The binder covers one face of a helix in a Pseudomonas Rha family transcriptional regulator. This surface runs from a leucine- and valine-rich stretch, past small glycine and alanine residues, to a more polar, charged end.

Target sequence: MENFEKAIHDEVIAHGGTDLAKSMGVNRTRLLDCANPNREEHRMNLQMFGLVLAHVPEEGRRRILRSLLGEYGYDLVARATPRAEAPLQALVGLLAEVGDVTRELHDALEDNRITQFEKATLSRSISEIRSAVEVLEHSVKVA

Starting minibinder: MPRFSEAFIRVRLRAAALVGRYYDELNERSRRRLAAFAASVEYLAEEHSPEFRREARRILREAVQ

Backbone model:
Amino acid sequence: MENFEKAIHDEVIAHGGTDLAKSMGVNRTRLLDCANPNREEHRMNLQMFGLVLAHVPEEGRRRILRSLLGEYGYDLVARATPRAEAPLQALVGLLAEVGDVTRELHDALEDNRITQFEKATLSRSISEIRSAVEVLEHSVKVA
Amino acid sequence: MPRFSEAFIRVRLRAAALVGRYYDELNERSRRRLAAFAASVEYLAEEHSPEFRREARRILREAVQ
Repeated sequence: MENFEKAIHDEVIAHGGTDLAKSMGVNRTRLLDCANPNREEHRMNLQMFGLVLAHVPEEGRRRILRSLLGEYGYDLVARATPRAEAPLQALVGLLAEVGDVTRELHDALEDNRITQFEKATLSRSISEIRSAVEVLEHSVKVA
Repeated sequence: MPRFSEAFIRVRLRAAALVGRYYDELNERSRRRLAAFAASVEYLAEEHSPEFRREARRILREAVQ
């Protein structure tokens, strides 16, 4: 947690403290105290942490999140921003992907086992369903 | 024995028919994707009776016109 706490502190300091606190709607001294790893009596709660993530620039957000995930053996990967479509077009896309997976699984189960090649094909098609769901969700939000 | 029941397939036939009512609003890419979905449903229906297969084909062809 030392690297994670340092990443939070560095980003709060790098963005002036005062400007960040104004953007977050919080007291500057409180923010600086909660972000300071040497102030054990001033713990940052989850609400304040969420405000820090929302109000720092994207690069700072990435550094904070990557430091946390790295302590647990994960990496941070940015999701591609899905293109917005008319909701009806996005729905048809999702139907097509579901049709693909259904056909591929039907074929794979014909001989009562799924080969390694079929597993790779299914995995790719399942990923496309996930992407189509994200496109539909975004398309509905911005409609 | 068909792997997927008629009830399973009819849910998908209904979805194709409903989306097909808006066919004129679909762009070319979406029209091709609806046709691909329709083909996948028709494929599942091939294991069923000739009467069910004929009904499924009729519904699906109407949906993509």

All structures and binding effects here are predicted by a model, and none is an experimental finding. Mutations are always in the 65-residue binder; residues numbered 85 and above belong to the target.

## Mutant 1

Q: What do Tyr22Arg and Leu44Ile do to the starting design?

A: Predicted affinity rises sharply, making this the running best. Ile44, in the second helix, keeps leucine's contacts with target Thr102 and His106, while Arg22, in the first, only grazes Leu88, where tyrosine packed. Binder Arg3 and Glu46 gain hydrogen bonds to His106 as Glu47 loses one. Neither mutation can be credited alone.

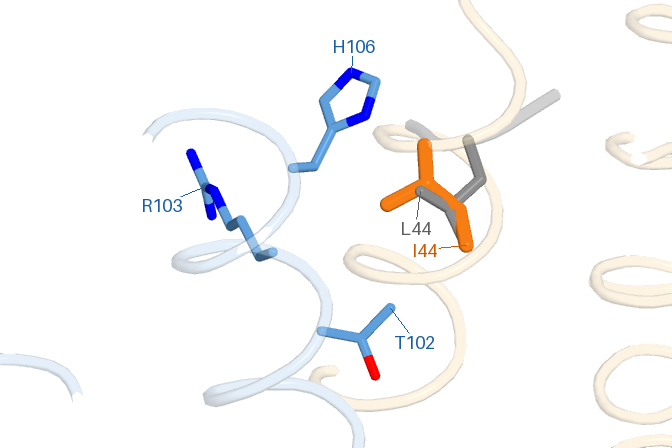
Leu44Ile beside target Thr102, Arg103 and His106, with the old side chain gray, the new one orange and target residues blue. Here and below, any dashes link polar atoms that lie close in one sampled model; the description keeps to bonds found in a majority of the models.

## Mutant 2

Q: How does Leu26Thr, between the helices, fare?

A: It is far less likely to bind, by the model, which finds no reliable pose. Leu26 lay against target Leu88 and Val92, and a shorter, polar threonine probably covers that greasy patch poorly.

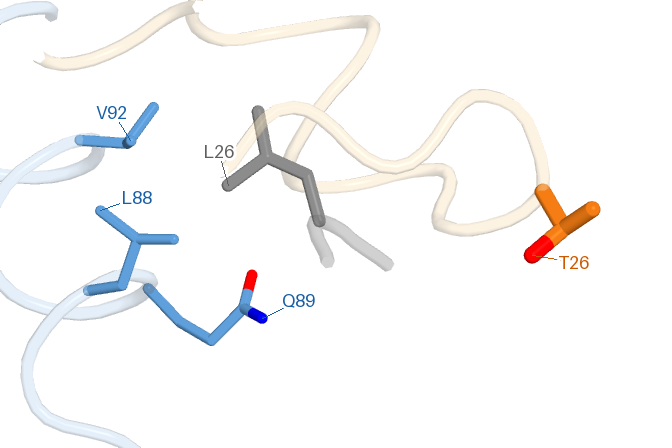
Leu26Thr laid onto the earlier pose, with target Leu88, Gln89 and Val92.

## Mutant 3

Q: What follows from Arg12Ser in the first helix?

A: The modelled interaction gets weaker. A glancing contact with target Thr102 disappears, as does packing by binder Glu25 on Leu88 and Leu26 on Val92, so the effect may be indirect.

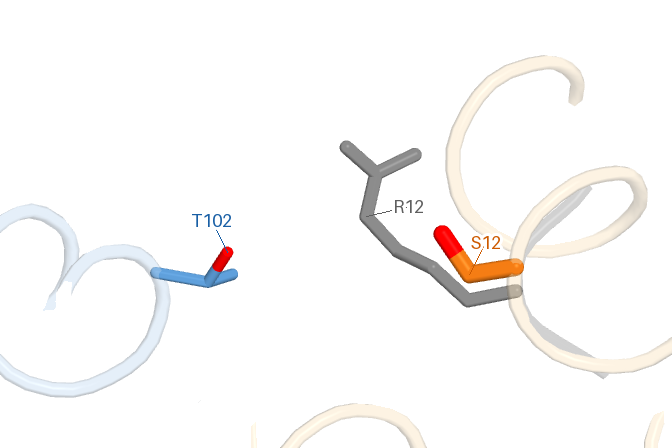
Arg12Ser with target Thr102.

## Mutant 4

Q: What about Val19Trp, Asn27Gln, Ser30Trp and Arg33Ile together?

A: Predicted affinity falls steeply, and no convincing complex forms. Binder Val19 skimmed the target's hydrophobic patch, Asn27 and Ser30 hydrogen-bonded to Gln89, and Arg33 paired with Glu97. Bulky tryptophans or the missing salt bridge could be responsible.

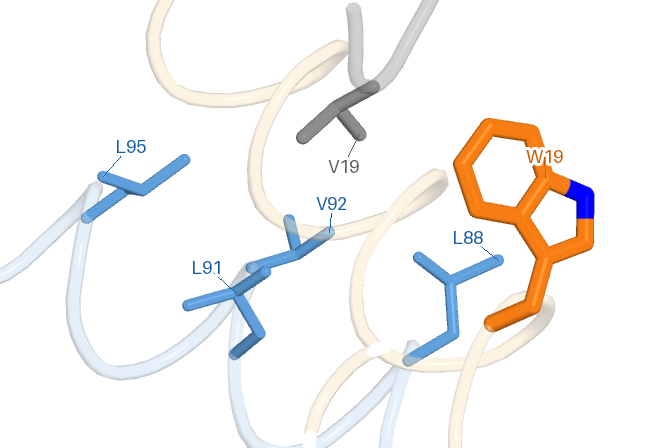
Val19Trp laid onto the earlier pose, with target Leu88, Leu91, Val92 and Leu95.

## Mutant 5

Q: What happens with Glu25Ile and Leu26Gln, where the first helix ends?

A: The pair is predicted to destabilize the complex greatly, leaving its arrangement uncertain. Both original residues rested on target Leu88. A polar residue at 26 is again a suspect, though Ile25 may contribute.

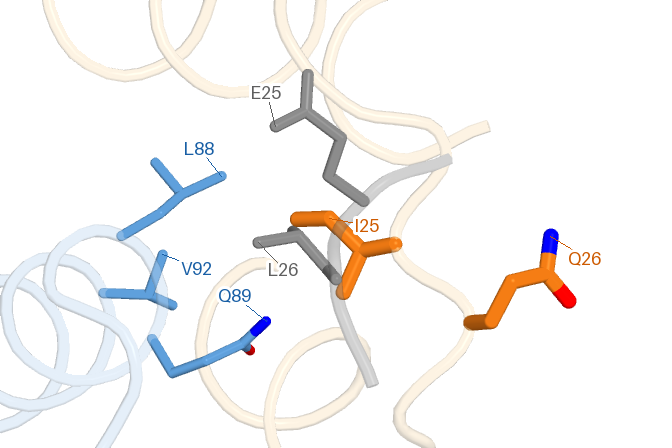
Leu26Gln and Glu25Ile laid onto the earlier pose, with target Leu88, Gln89 and Val92.

## Mutant 6

Q: How does Ser40Tyr, in the second helix, compare?

A: It is predicted to bind much more weakly, with no dependable placement. Serine sits against target Gly99, where the helices probably approach too closely for an aromatic ring.

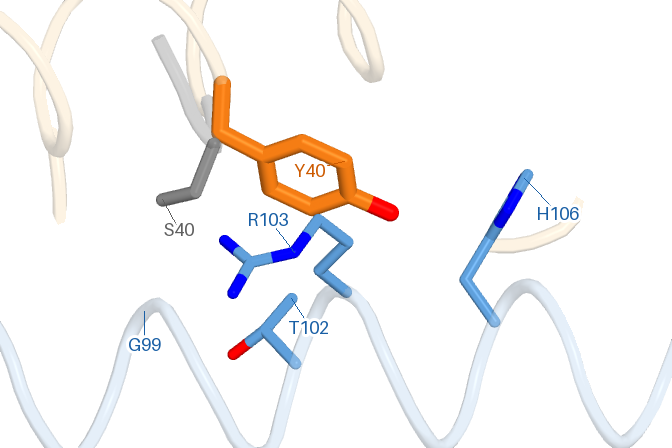
Ser40Tyr with target Gly99, Thr102, Arg103 and His106.

## Mutant 7

Q: And Ser40Asn at the same position?

A: Predicted affinity rises, and the mutation is kept. Asparagine retains the contact with target Gly99, leans on Arg103, and hydrogen-bonds to Asp100 and Arg103. Its amide seems compact enough to fit yet long enough to reach both charged neighbors.

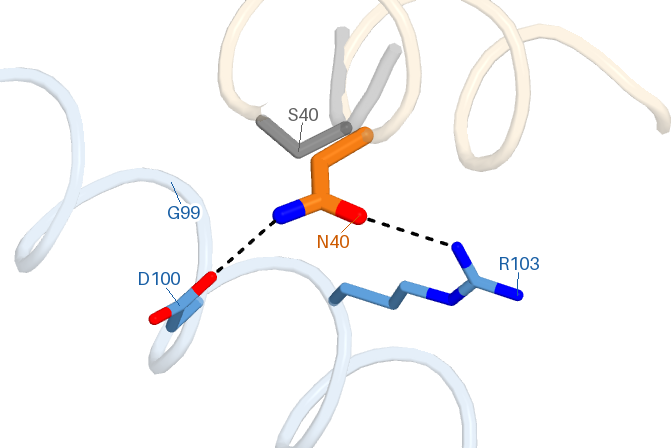
Ser40Asn with target Gly99, Asp100 and Arg103.

## Mutant 8

Q: What do Arg33Gln and Ile44Leu do in the second helix?

A: The modelled interaction weakens. Neutral Gln33 touches target Ala96 but gives up arginine's Gly93 contact and Glu97 salt bridge. Leu44 keeps isoleucine's partners, yet undoes part of mutant 1, so either mutation may matter.

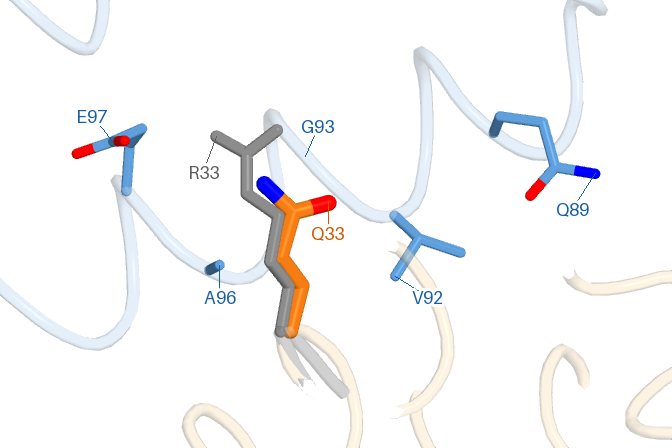
Arg33Gln with target Gln89, Val92, Gly93, Ala96 and Glu97.

## Mutant 9

Q: What is the effect of Phe37Pro, midway along that helix?

A: By the model, binding becomes far less likely, and no clear pose emerges. Proline removes the ring covering target Leu95 and Gly99 and probably distorts the binder's helix.

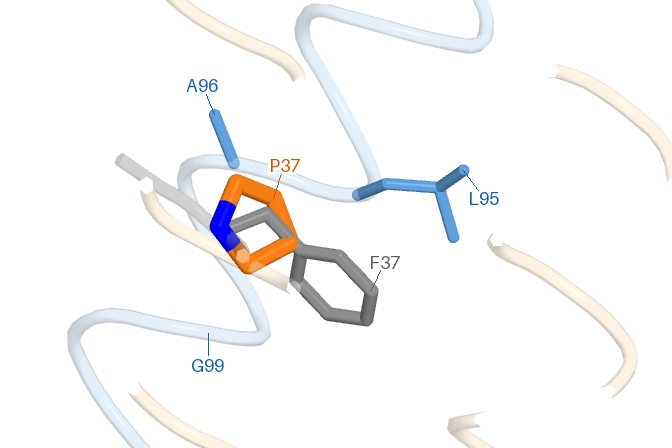
Phe37Pro with target Leu95, Ala96 and Gly99.

## Mutant 10

Q: How about Phe37Ile?

A: Predicted affinity falls. Isoleucine reaches target Leu95 and Ala96 but not Gly99, and binder Leu26 loses Val92. A flat ring may cover the backbone exposed at glycine better than a branched chain does.

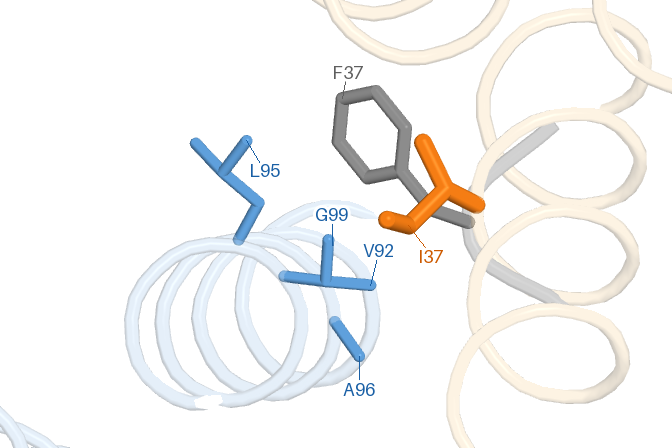
Phe37Ile with target Val92, Leu95, Ala96 and Gly99.

## Mutant 11

Q: What comes of Glu25Gln, at the first helix's end?

A: This mutant is predicted to bind more tightly and becomes the running best. The backbone hydrogen bond to target Gln89 persists, and binder Arg22 now settles against Leu88. Removing a nearby negative charge may free that arginine.

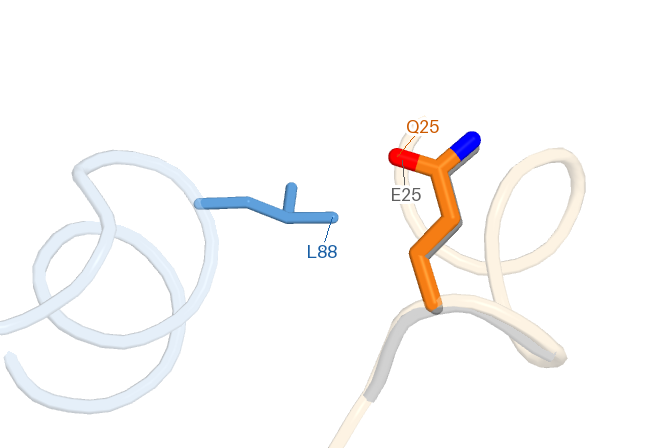
Glu25Gln with target Leu88.

## Mutant 12

Q: How do Asp24Glu and Tyr43His, one in each helix, fare?

A: Predicted affinity is about unchanged, so the running best stands. Position 24 has no lasting target contact either way. His43 keeps tyrosine's contact with Arg103 and hydrogen bond to Asp107, which may be enough despite less packing around His106.

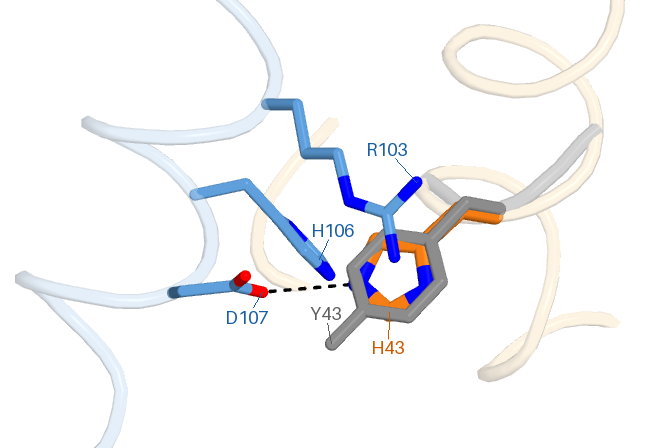
Tyr43His with target Arg103, His106 and Asp107.

## Mutant 13

Q: What if Arg12His, Asn27Thr, Ala39Asp and Tyr43His are combined?

A: The modelled interaction gets stronger, and all four carry forward. His12 now rests on target Thr102. Thr27 keeps the loop's backbone bond to Gln89, adding packing and another hydrogen bond. His43 bonds to Arg103 as well as Asp107, while Asp39, like alanine, only brushes Arg103 but may complement its charge. Their shares cannot be separated.

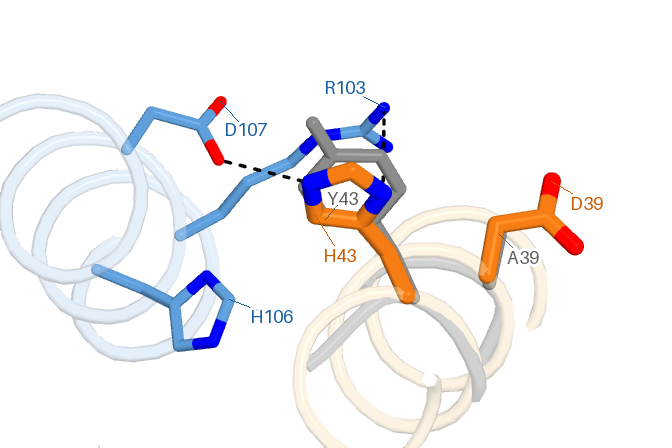
Tyr43His and Ala39Asp with target Arg103, His106 and Asp107.

## Mutant 14

Q: What does Glu6Arg, early in the first helix, do?

A: It is predicted to destabilize the complex. Neither side chain steadily touches the target, so the contacts offer no explanation.

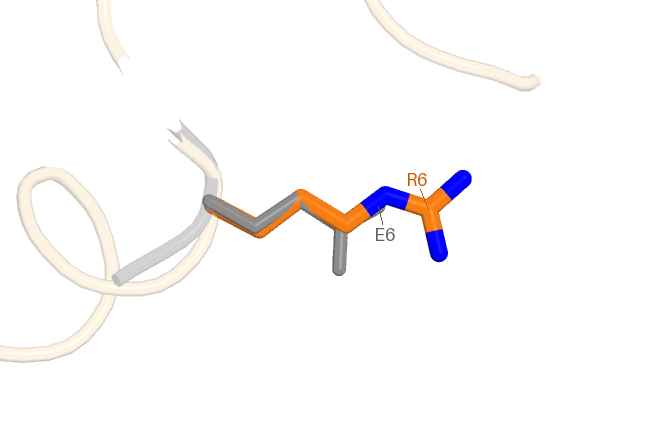
Glu6Arg, with no target residue close enough to draw.

## Mutant 15

Q: What about Leu34Ile in the second helix and Glu47Arg just beyond it?

A: The pair is predicted to bind more weakly. Position 34 still only grazes target Val92 and Leu95. Arg47 gains a salt bridge to Glu110, but binder Arg3 loses its hold on His106 and Leu109, perhaps because the arginines compete.

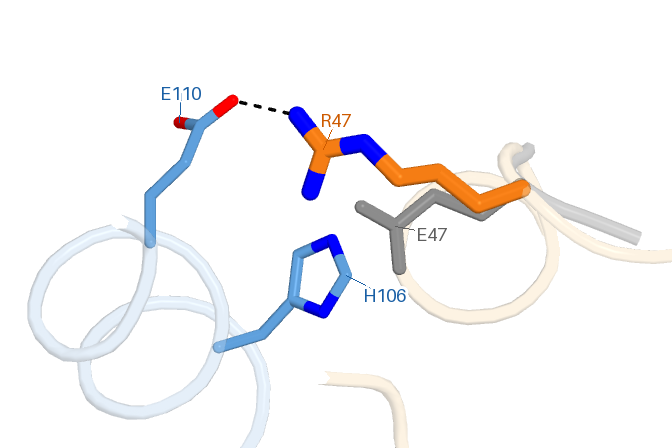
Glu47Arg with target His106 and Glu110.

## Mutant 16

Q: How do Phe4Leu, near the N-terminus, and Ala15Arg, in the first helix, compare?

A: Predicted affinity drops. The smaller Leu4 keeps target His106 but loses Thr102, while Arg15 touches Leu95 as alanine did. Binder Arg3 and His12 also lose packing. Thinner coverage, or charge beside a leucine, could explain it.

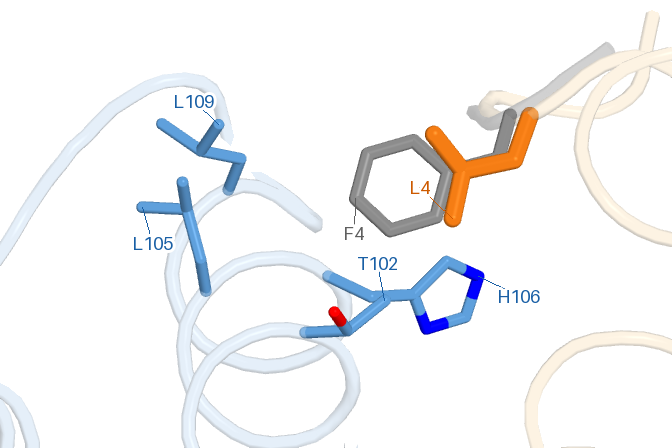
Phe4Leu with target Thr102, Leu105, His106 and Leu109.

## What this target wants

Mutant 13 is the overall best, predicted to bind far more tightly than the start. It carries Arg12His, Tyr22Arg, Glu25Gln, Asn27Thr, Ala39Asp, Ser40Asn, Tyr43His and Leu44Ile.

Final sequence: MPRFSEAFIRVHLRAAALVGRRYDQLTERSRRRLAAFADNVEHIAEEHSPEFRREARRILREAVQ

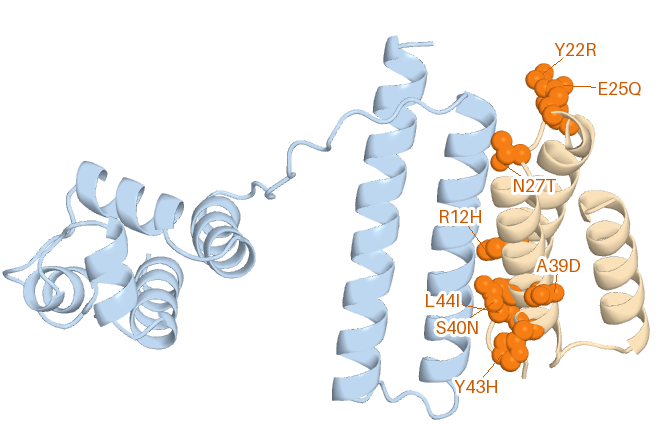
The final complex, with the target pale blue, the binder pale orange and side chains that differ from the start as orange spheres.

The predictions favor hydrophobic cover along the target helix: binder Leu26 on Leu88, an aromatic Phe37 over Leu95 and Gly99, and Phe4 and Ile44 around Thr102 and His106. Polar partners line this strip, most clearly the compact amide of Asn40 at Asp100 and Arg103, and neutral glutamine is preferred to glutamate at 25. The best model also pairs binder Thr27 and Ser30 with Gln89, Arg33 with Glu97, and His43 with Arg103 and Asp107, although these positions, like 4 and 44, change only in combinations.

The predictions argue against polar residues at 26, proline or isoleucine at 37, a bulky ring at 40 and arginine at 6. More tentatively, they favor keeping binder Arg33's charge and leaving Arg3 undisturbed against target His106 and Leu109.